Client: What surface of the Mapvirus tail terminator does this minibinder cover?

The target sequence is: MKTLLFPRPKLLARTFLKEQLPAFGADMPVEHRNPDPLPERWVRLDTESGPQTLGTLDVFITAYIYNKRDSSQAEEDSGLVRSLMHDAPGVAIPYPGGPADFPWVVRSRHISGPSDLGDEDLPGASMYRVITQWTLHYLKEIST

The starting binder, 76 residues long, is: MRKRLEGNKEAIKKVIKLLEKAIKEDPILKDFLQEVKDYLEEALDEGEDVEVYINEKGNINIAKDEEVFYLYGVKL

Modelled complex:
């Protein structure tokens, strides 16, 4: 019986965006929680794993793109994140604990967004939501 | 930057043949590769427009509608 481990989806998506965003002038924090104190712009990530087949894992990646004061910047940043997440297949991601320069995403599907939703917990900030489905290559095989 | 490989229909047929080889060679990823092959065969049957391209790293990708696939293990 083969047991397969997968890259941690949230860490993988964070690594990907931190690698890609600076080239577009959009270097900003990418975290799984809102930073404290809040910066001017940031991305919060959530993930929900779906079906797993042998060798692949489907996952929904939700990105929340914030700007503390500038709604136009939040909208622009959200379009960039949508495009980067959609185009992730075949792009090498330096995932910690895996081979350097490996393309972990084998499929993407745009699900939703950018959607202008706001955040009840941060009423003064602008927030857009982007949802992308990724399919991940396995990290390693474990035999017991 | 994307570069379209060839005429769409002929590129899809070539990729299907490469997928058939890759499916035989990868017992772990074969189900994923088969799903991609079935997707392309359906697109051919329906005459749908599918983009086949090489990304910046030399990897073969396909794009249709709101989906992108990286053809893991497939080489020209």
């Amino acid at each position: 019986m083969k047991t397969l481990l997968f890259p941690r989806p949230k860490l993988l998506a964070r690594t990907f965006l931190k690698e890609q965003l600076p080239a577009f002038g959009a270097d900003m924090p990418v975290e799984h929680r809102n930073p404290d104190p809040l910066p001017e712009r940031w991305v919060r990530l959530d993930t929900e794993s779906g079906p797993q087949t042998l060798g692949t894992l489907d996952v929904f990646i939700t990105a929340y793109i914030y700007n503390k004061r500038d709604s136009s910047q939040a909208e622009e940043d959200s379009g960039l994140v949508r495009s980067l997440m959609h185009d992730a297949p075949g792009v090498a991601i330096p995932y910690p604990g895996g081979p350097a320069d490996f393309p972990w995403v084998v499929r993407s599907r745009h699900i939703s967004g950018p959607s202008d939703l706001g955040d009840e917990d941060l009423p003064g900030a602008s927030m857009y939501r982007v949802i992308t489905q990724w399919t991940l290559h396995y990290l390693k095989e474990i035999s017991t | 930057m994307r570069k379209r490989l060839e005429g769409n229909k002929e590129a899809i047929k070539k990729v299907i043949k490469l997928l058939e080889k890759a499916i035989k060679e990868d017992p772990i990823l074969k189900d994923f590769l088969q799903e991609v092959k079935d997707y392309l065969e359906e697109a051919l049957d329906e005459g749908e427009d599918v983009e086949v391209y090489i990304n910046e790293k030399g990897n073969i990708n396909i794009a249709k509608d709101e989906e992108v696939f990286y053809l893991y293990g497939v080489k020209l």

Consultant: It covers an exposed strand edge, neighbouring loops and part of a helix. The binder's third strand pairs with that edge, and its second helix rests nearby. All structures and binding effects here come from computation, not experiment.

Client: What does the substitution Y72→L do?

Consultant: Binder loop residue Y72 lies against the target's F102 and H137. The variant is predicted to bind more weakly. Leucine keeps H137 but loses F102, suggesting that it lacks the ring's reach. The parent sequence, meaning the best design so far, stays unchanged.

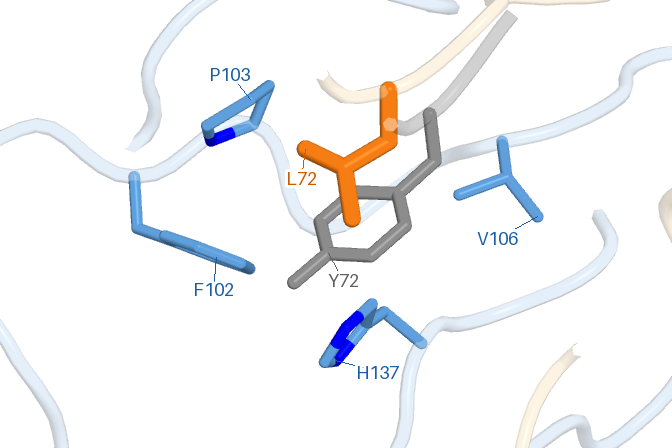
Y72→L is shown near target F102 and H137, with the old side chain gray, the new one orange and target residues blue. Here and below, any dashes link polar atoms that lie close in one sampled model; the text follows the consensus of the predictions, so the two can differ.

Client: What about R2→N, L29→F, F32→L and E66→Q together?

Consultant: In the binder's loops, R2 and E66 form salt bridges with target D87 and R82, respectively. On its second helix, L29 touches target G55, H137 and Y138, and F32 touches target T56 and V106. This variant underperforms badly in silico. It has no reliably modelled placement, so contacts cannot identify the cause.

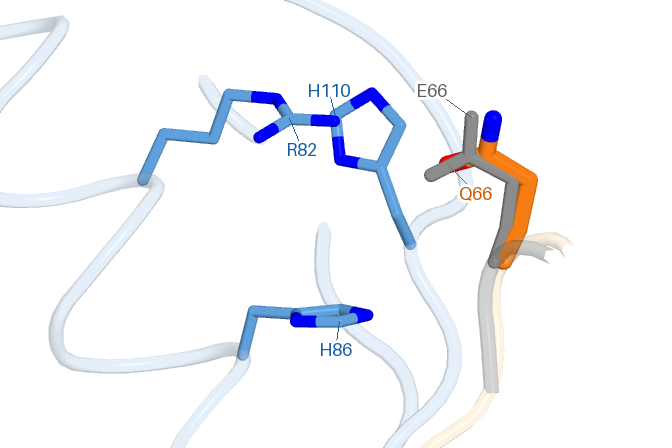
E66→Q is shown with target R82, H86 and H110.

Client: And F69→K alone?

Consultant: F69, on the binder's third strand, leans against target R107. Predicted binding is far weaker, and the binder's position becomes uncertain. Plausibly, replacing a ring beside arginine with a positive charge turns favorable packing into repulsion.

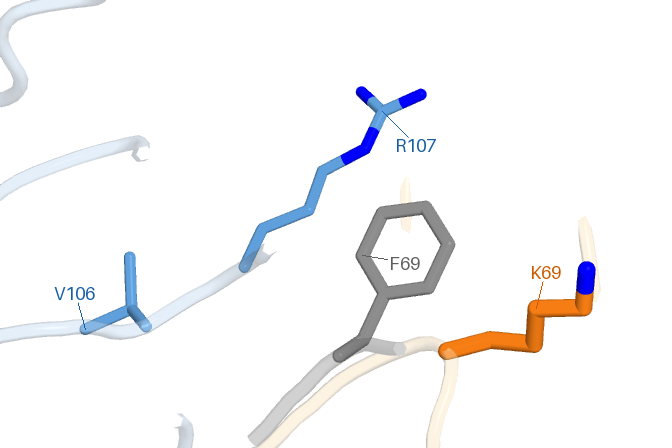
F69→K appears beside target V106 and R107.

Client: How does L29→M fare?

Consultant: This helix leucine sits against target G55, H137 and Y138. The variant is predicted to bind more tightly and becomes the parent sequence. Methionine keeps those neighbours and adds target T56, while binder Y72 gains a hydrogen bond to target H137. A longer, flexible side chain probably fits this patch better.

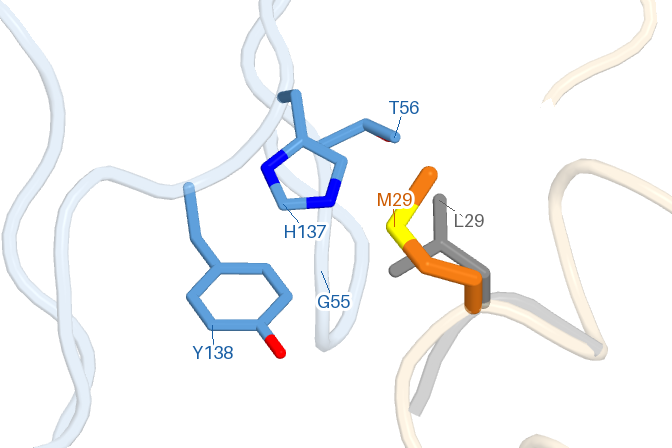
L29→M is shown among target G55, T56, H137 and Y138.

Client: What happens with E66→D?

Consultant: Binder E66 pairs with target R82, touches target H110, and makes backbone hydrogen bonds with target H86 and H110. Predicted binding is essentially unchanged, so the parent sequence stays. The shorter aspartate loses only the salt bridge, which apparently contributes little.

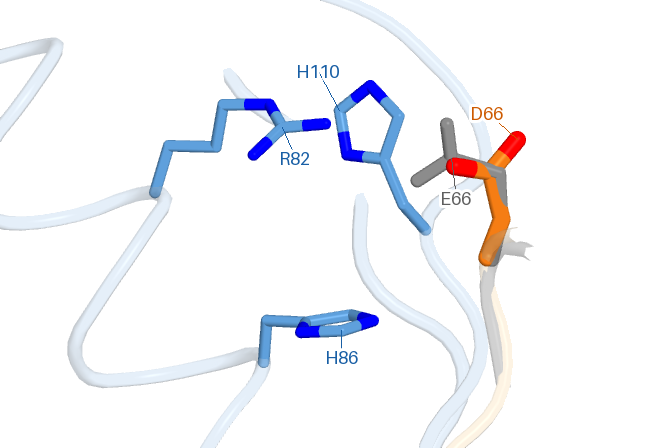
E66→D appears with target R82, H86 and H110.

Client: Suppose E66→D comes with E6→P, N61→I and Y70→F?

Consultant: Binder loop residue E6 has no lasting target contact. N61, on the second strand, hydrogen-bonds to the backbone of target P89. Y70, on the third, nestles among target P89, G90, P103 and V106. The combination outperforms the parent sequence in silico, and all four substitutions carry forward.

F70 keeps tyrosine's contacts, including backbone pairing with target V106, while I61 only grazes target P89. Binder N55, N59 and Y72 lose hydrogen bonds to the target. Less polar side chains may suit this proline-lined patch, but the contacts don't clearly explain the gain, and no single substitution can take credit.

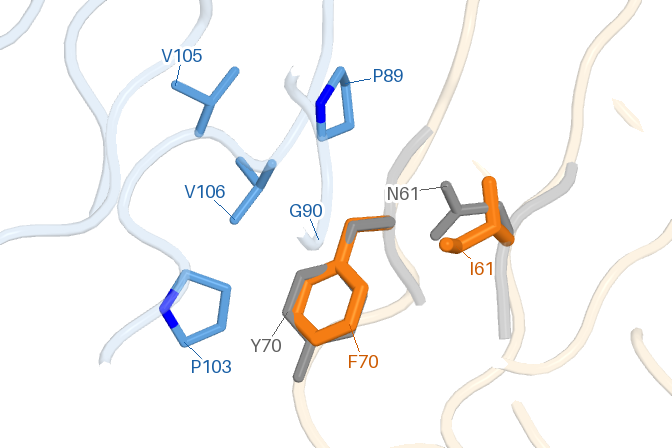
Y70→F and N61→I are shown near target P89, G90, P103 and V106.

Client: What does the charge reversal K57→E do?

Consultant: Binder loop residue K57 forms a salt bridge with target D101. The variant performs about the same in silico and is not kept. Glutamate finds no stable partner, so that bridge seems dispensable.

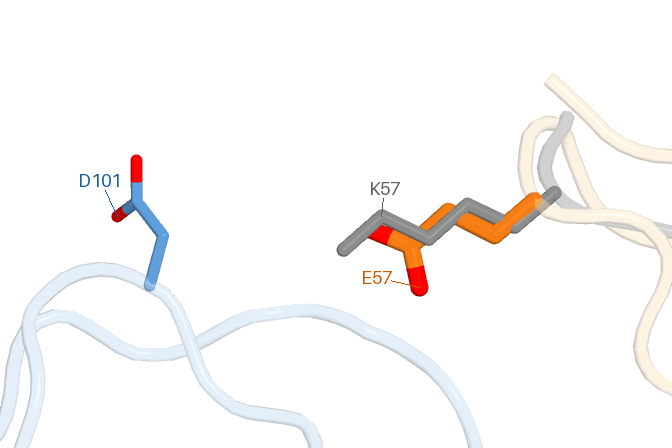
K57→E appears near target D101.

Client: How about F32→H, D66→N, V68→T and F69→W?

Consultant: Binder F32 touches target T56 and V106, D66 meets target H86 and H110, V68 rests on target H86 and P89, and F69 lies along target R107. Modelled binding weakens. H32 and W69 keep their predecessors' partners, N66 loses the bond to target H86, and T68 hydrogen-bonds to that histidine instead of packing against it. Burying polar groups at binder positions 32 and 68 may cost more than the new bonds repay.

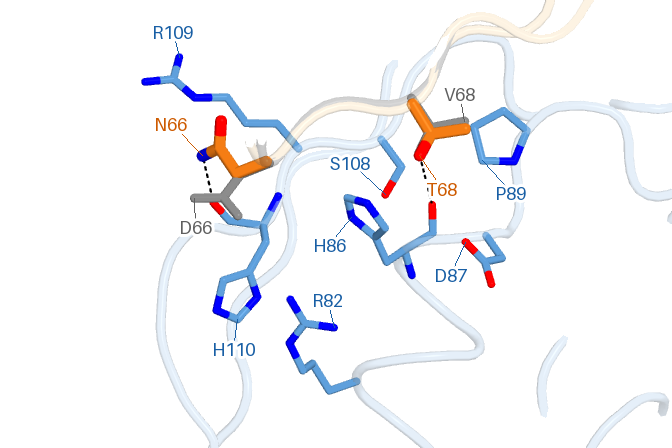
V68→T and D66→N are shown with target H86, P89, S108 and H110.

Client: And N8→P, N55→D, A63→K and E67→D?

Consultant: Binder N8, in the first helix, and A63, in the second strand, make no persistent target contact, and N55 just brushes target G90. E67, on the third strand, pairs with target R107 and touches R109. This variant is predicted to bind more tightly and becomes the parent sequence.

K63 now forms a salt bridge with target D87, and D67 pairs with both target arginines, while P8 and D55 have no steady partners. Elsewhere, binder R2 bonds to the backbone of target P89 and F32 reaches target T135, though binder E35 and K57 lose their salt bridges. Better charge matching is a likely reason, but no substitution is isolated.

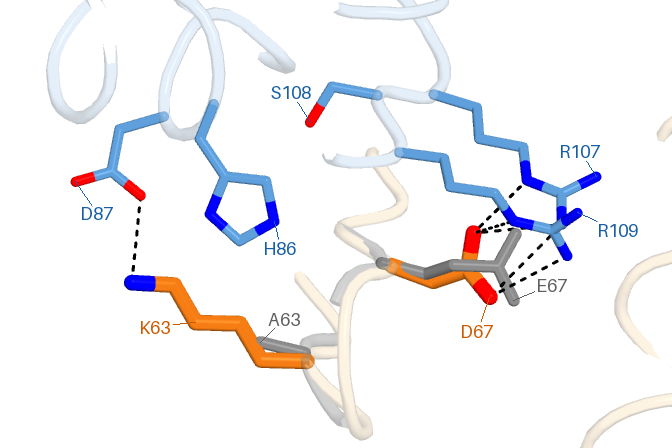
E67→D and A63→K appear with target D87, R107 and R109.

Client: What follows from M29→F, F32→R, D66→N and F69→V?

Consultant: Binder M29 and F32 cover the patch around target T56, D66 meets target H86 and H110, and F69 flanks target R107. The variant underperforms by a wide margin in silico. F29, N66 and V69 retain the same partners, but R32 loses target V106 and T135 and sits near the positive R107. Binder I28 also loses its backbone bond to target G55. Repulsion and poorer packing may both contribute.

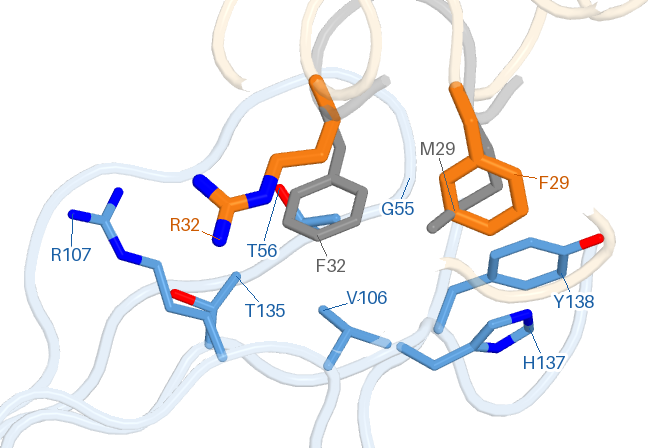
M29→F and F32→R are shown near target T56, V106, R107, T135 and H137.

Client: What about D66→S, D67→K, V68→A and F70→M?

Consultant: This binder stretch follows the target's edge from H110 to V106, with D67 at the arginines and V68 and F70 beside target P89. Binding is predicted to be much weaker. Backbone pairing survives, but K67 puts a positive charge near target R109, and A68 loses target H86. M70 keeps the ring's neighbours. Strand pairing apparently needs suitable side chains to support it.

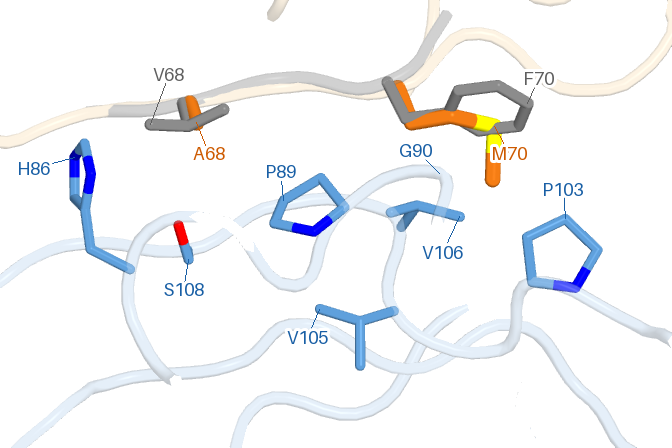
F70→M and V68→A appear with target H86, P89, P103 and V106.

Client: And F32→L, K63→R, D67→E and F70→L?

Consultant: Binder F32 touches target T56, V106 and T135, K63 pairs with target D87, D67 with the arginines, and F70 occupies the proline-lined patch. In silico, the variant falls far below the parent sequence. R63 and L70 keep their partners, but L32 loses target T135 and E67 loses the salt bridge to target R109. Side-chain shape probably matters even when charge and hydrophobicity are preserved.

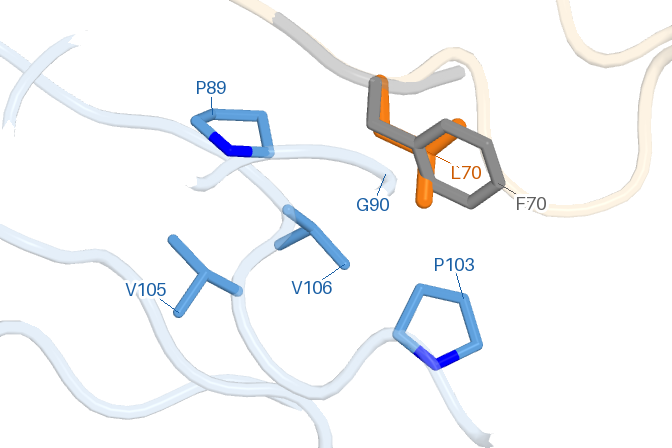
F70→L is shown among target P89, G90, P103 and V106.

Client: What does E56→D do?

Consultant: Binder E56 sits in a loop without a regular target partner. Predicted binding hardly moves, and the parent sequence stays. Aspartate doesn't engage the target either, which likely explains this.

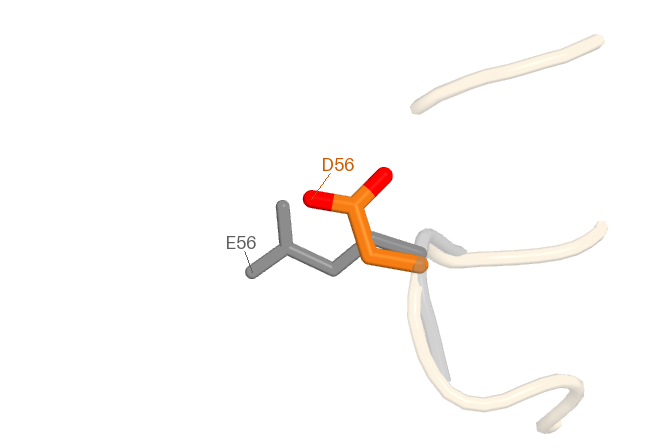
E56→D is shown with no target residue close enough to draw.

Client: How do F32→Y, D67→F, F69→L and F70→N fare?

Consultant: Binder F32 and F70 both touch target V106, while D67 and F69 both meet target R107. The variant is expected to bind far more weakly. Y32 gains a hydrogen bond to the backbone of target V106 but loses T135. F67 cannot form salt bridges, N70 loses target P103, and L69 still touches target R107. Lost charge pairing and reduced nonpolar coverage are plausible causes.

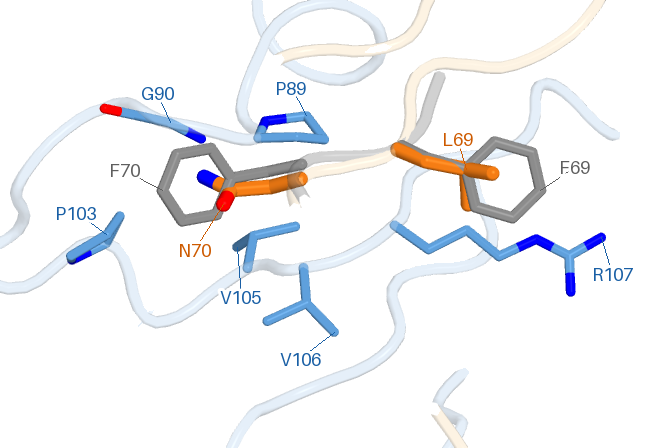
F70→N and F69→L appear near target P89, P103, V106 and R107.

Client: What about E46→N?

Consultant: E46, on the binder's second helix, makes no sustained target contact. The variant is level with the parent sequence in silico and is not adopted. Asparagine also lacks a partner, so this charge seems unimportant to the interface.

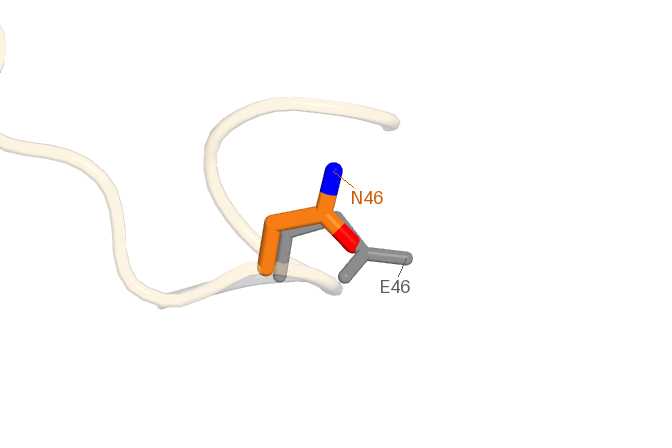
E46→N appears with no target residue near enough to include.

Client: And R4→L, K13→R, F32→L and D67→E?

Consultant: Binder R4, in a loop, and K13, in the first helix, have no consistent target partners. F32 touches target T56, V106 and T135, and D67 bridges target R107 and R109. Predicted binding drops sharply. L4 and R13 remain unengaged, while the T135 contact and R109 salt bridge disappear again, although binder E35 regains its bridge to target R107. The recurrence casts suspicion on F32→L and D67→E, without separating them or excluding effects on the binder's fold.

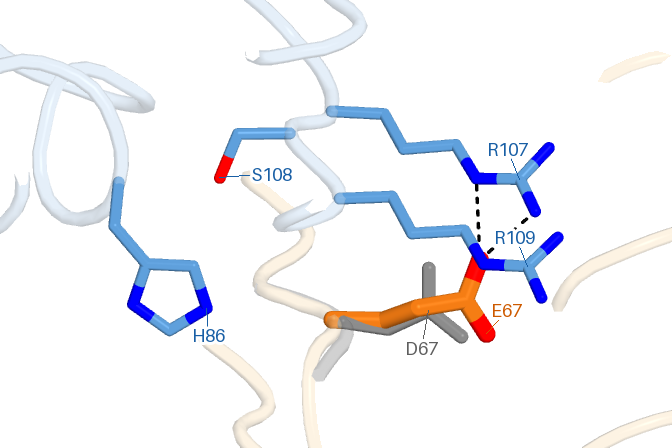
D67→E is shown with target R107 and R109.

Client: Which design comes out best overall?

Consultant: It is the parent sequence carrying E6→P, N8→P, L29→M, N55→D, N61→I, A63→K, E66→D, E67→D and Y70→F, predicted to bind far more tightly than the start, with a confidently modelled interface.

Its sequence is: MRKRLPGPKEAIKKVIKLLEKAIKEDPIMKDFLQEVKDYLEEALDEGEDVEVYIDEKGNIIIKKDDDVFFLYGVKL

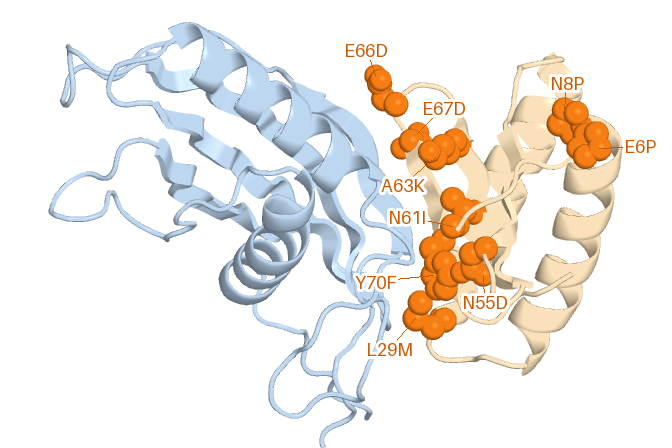
The final complex shows the target in pale blue and the binder in pale orange, with side chains that differ from the start as orange spheres.

Client: So what does this target want from a binder?

Consultant: The predictions favor backbone pairing of binder positions 66, 68 and 70 with target H110, S108 and V106, surrounded by well-fitted, largely nonpolar side chains. Single substitutions support methionine over leucine at binder position 29, phenylalanine over lysine at 69, and tyrosine over leucine at 72. Combined substitutions suggest, less firmly, phenylalanine at 32 and 70, valine at 68, lysine at 63 facing target D87, and aspartate at 67 between target R107 and R109.

They disfavor positive charges near those arginines, and variants with smaller or more polar side chains at binder positions 32, 68 and 70. The substitutions at binder positions 46, 56 and 57, like shortening the acid at 66, make little predicted difference.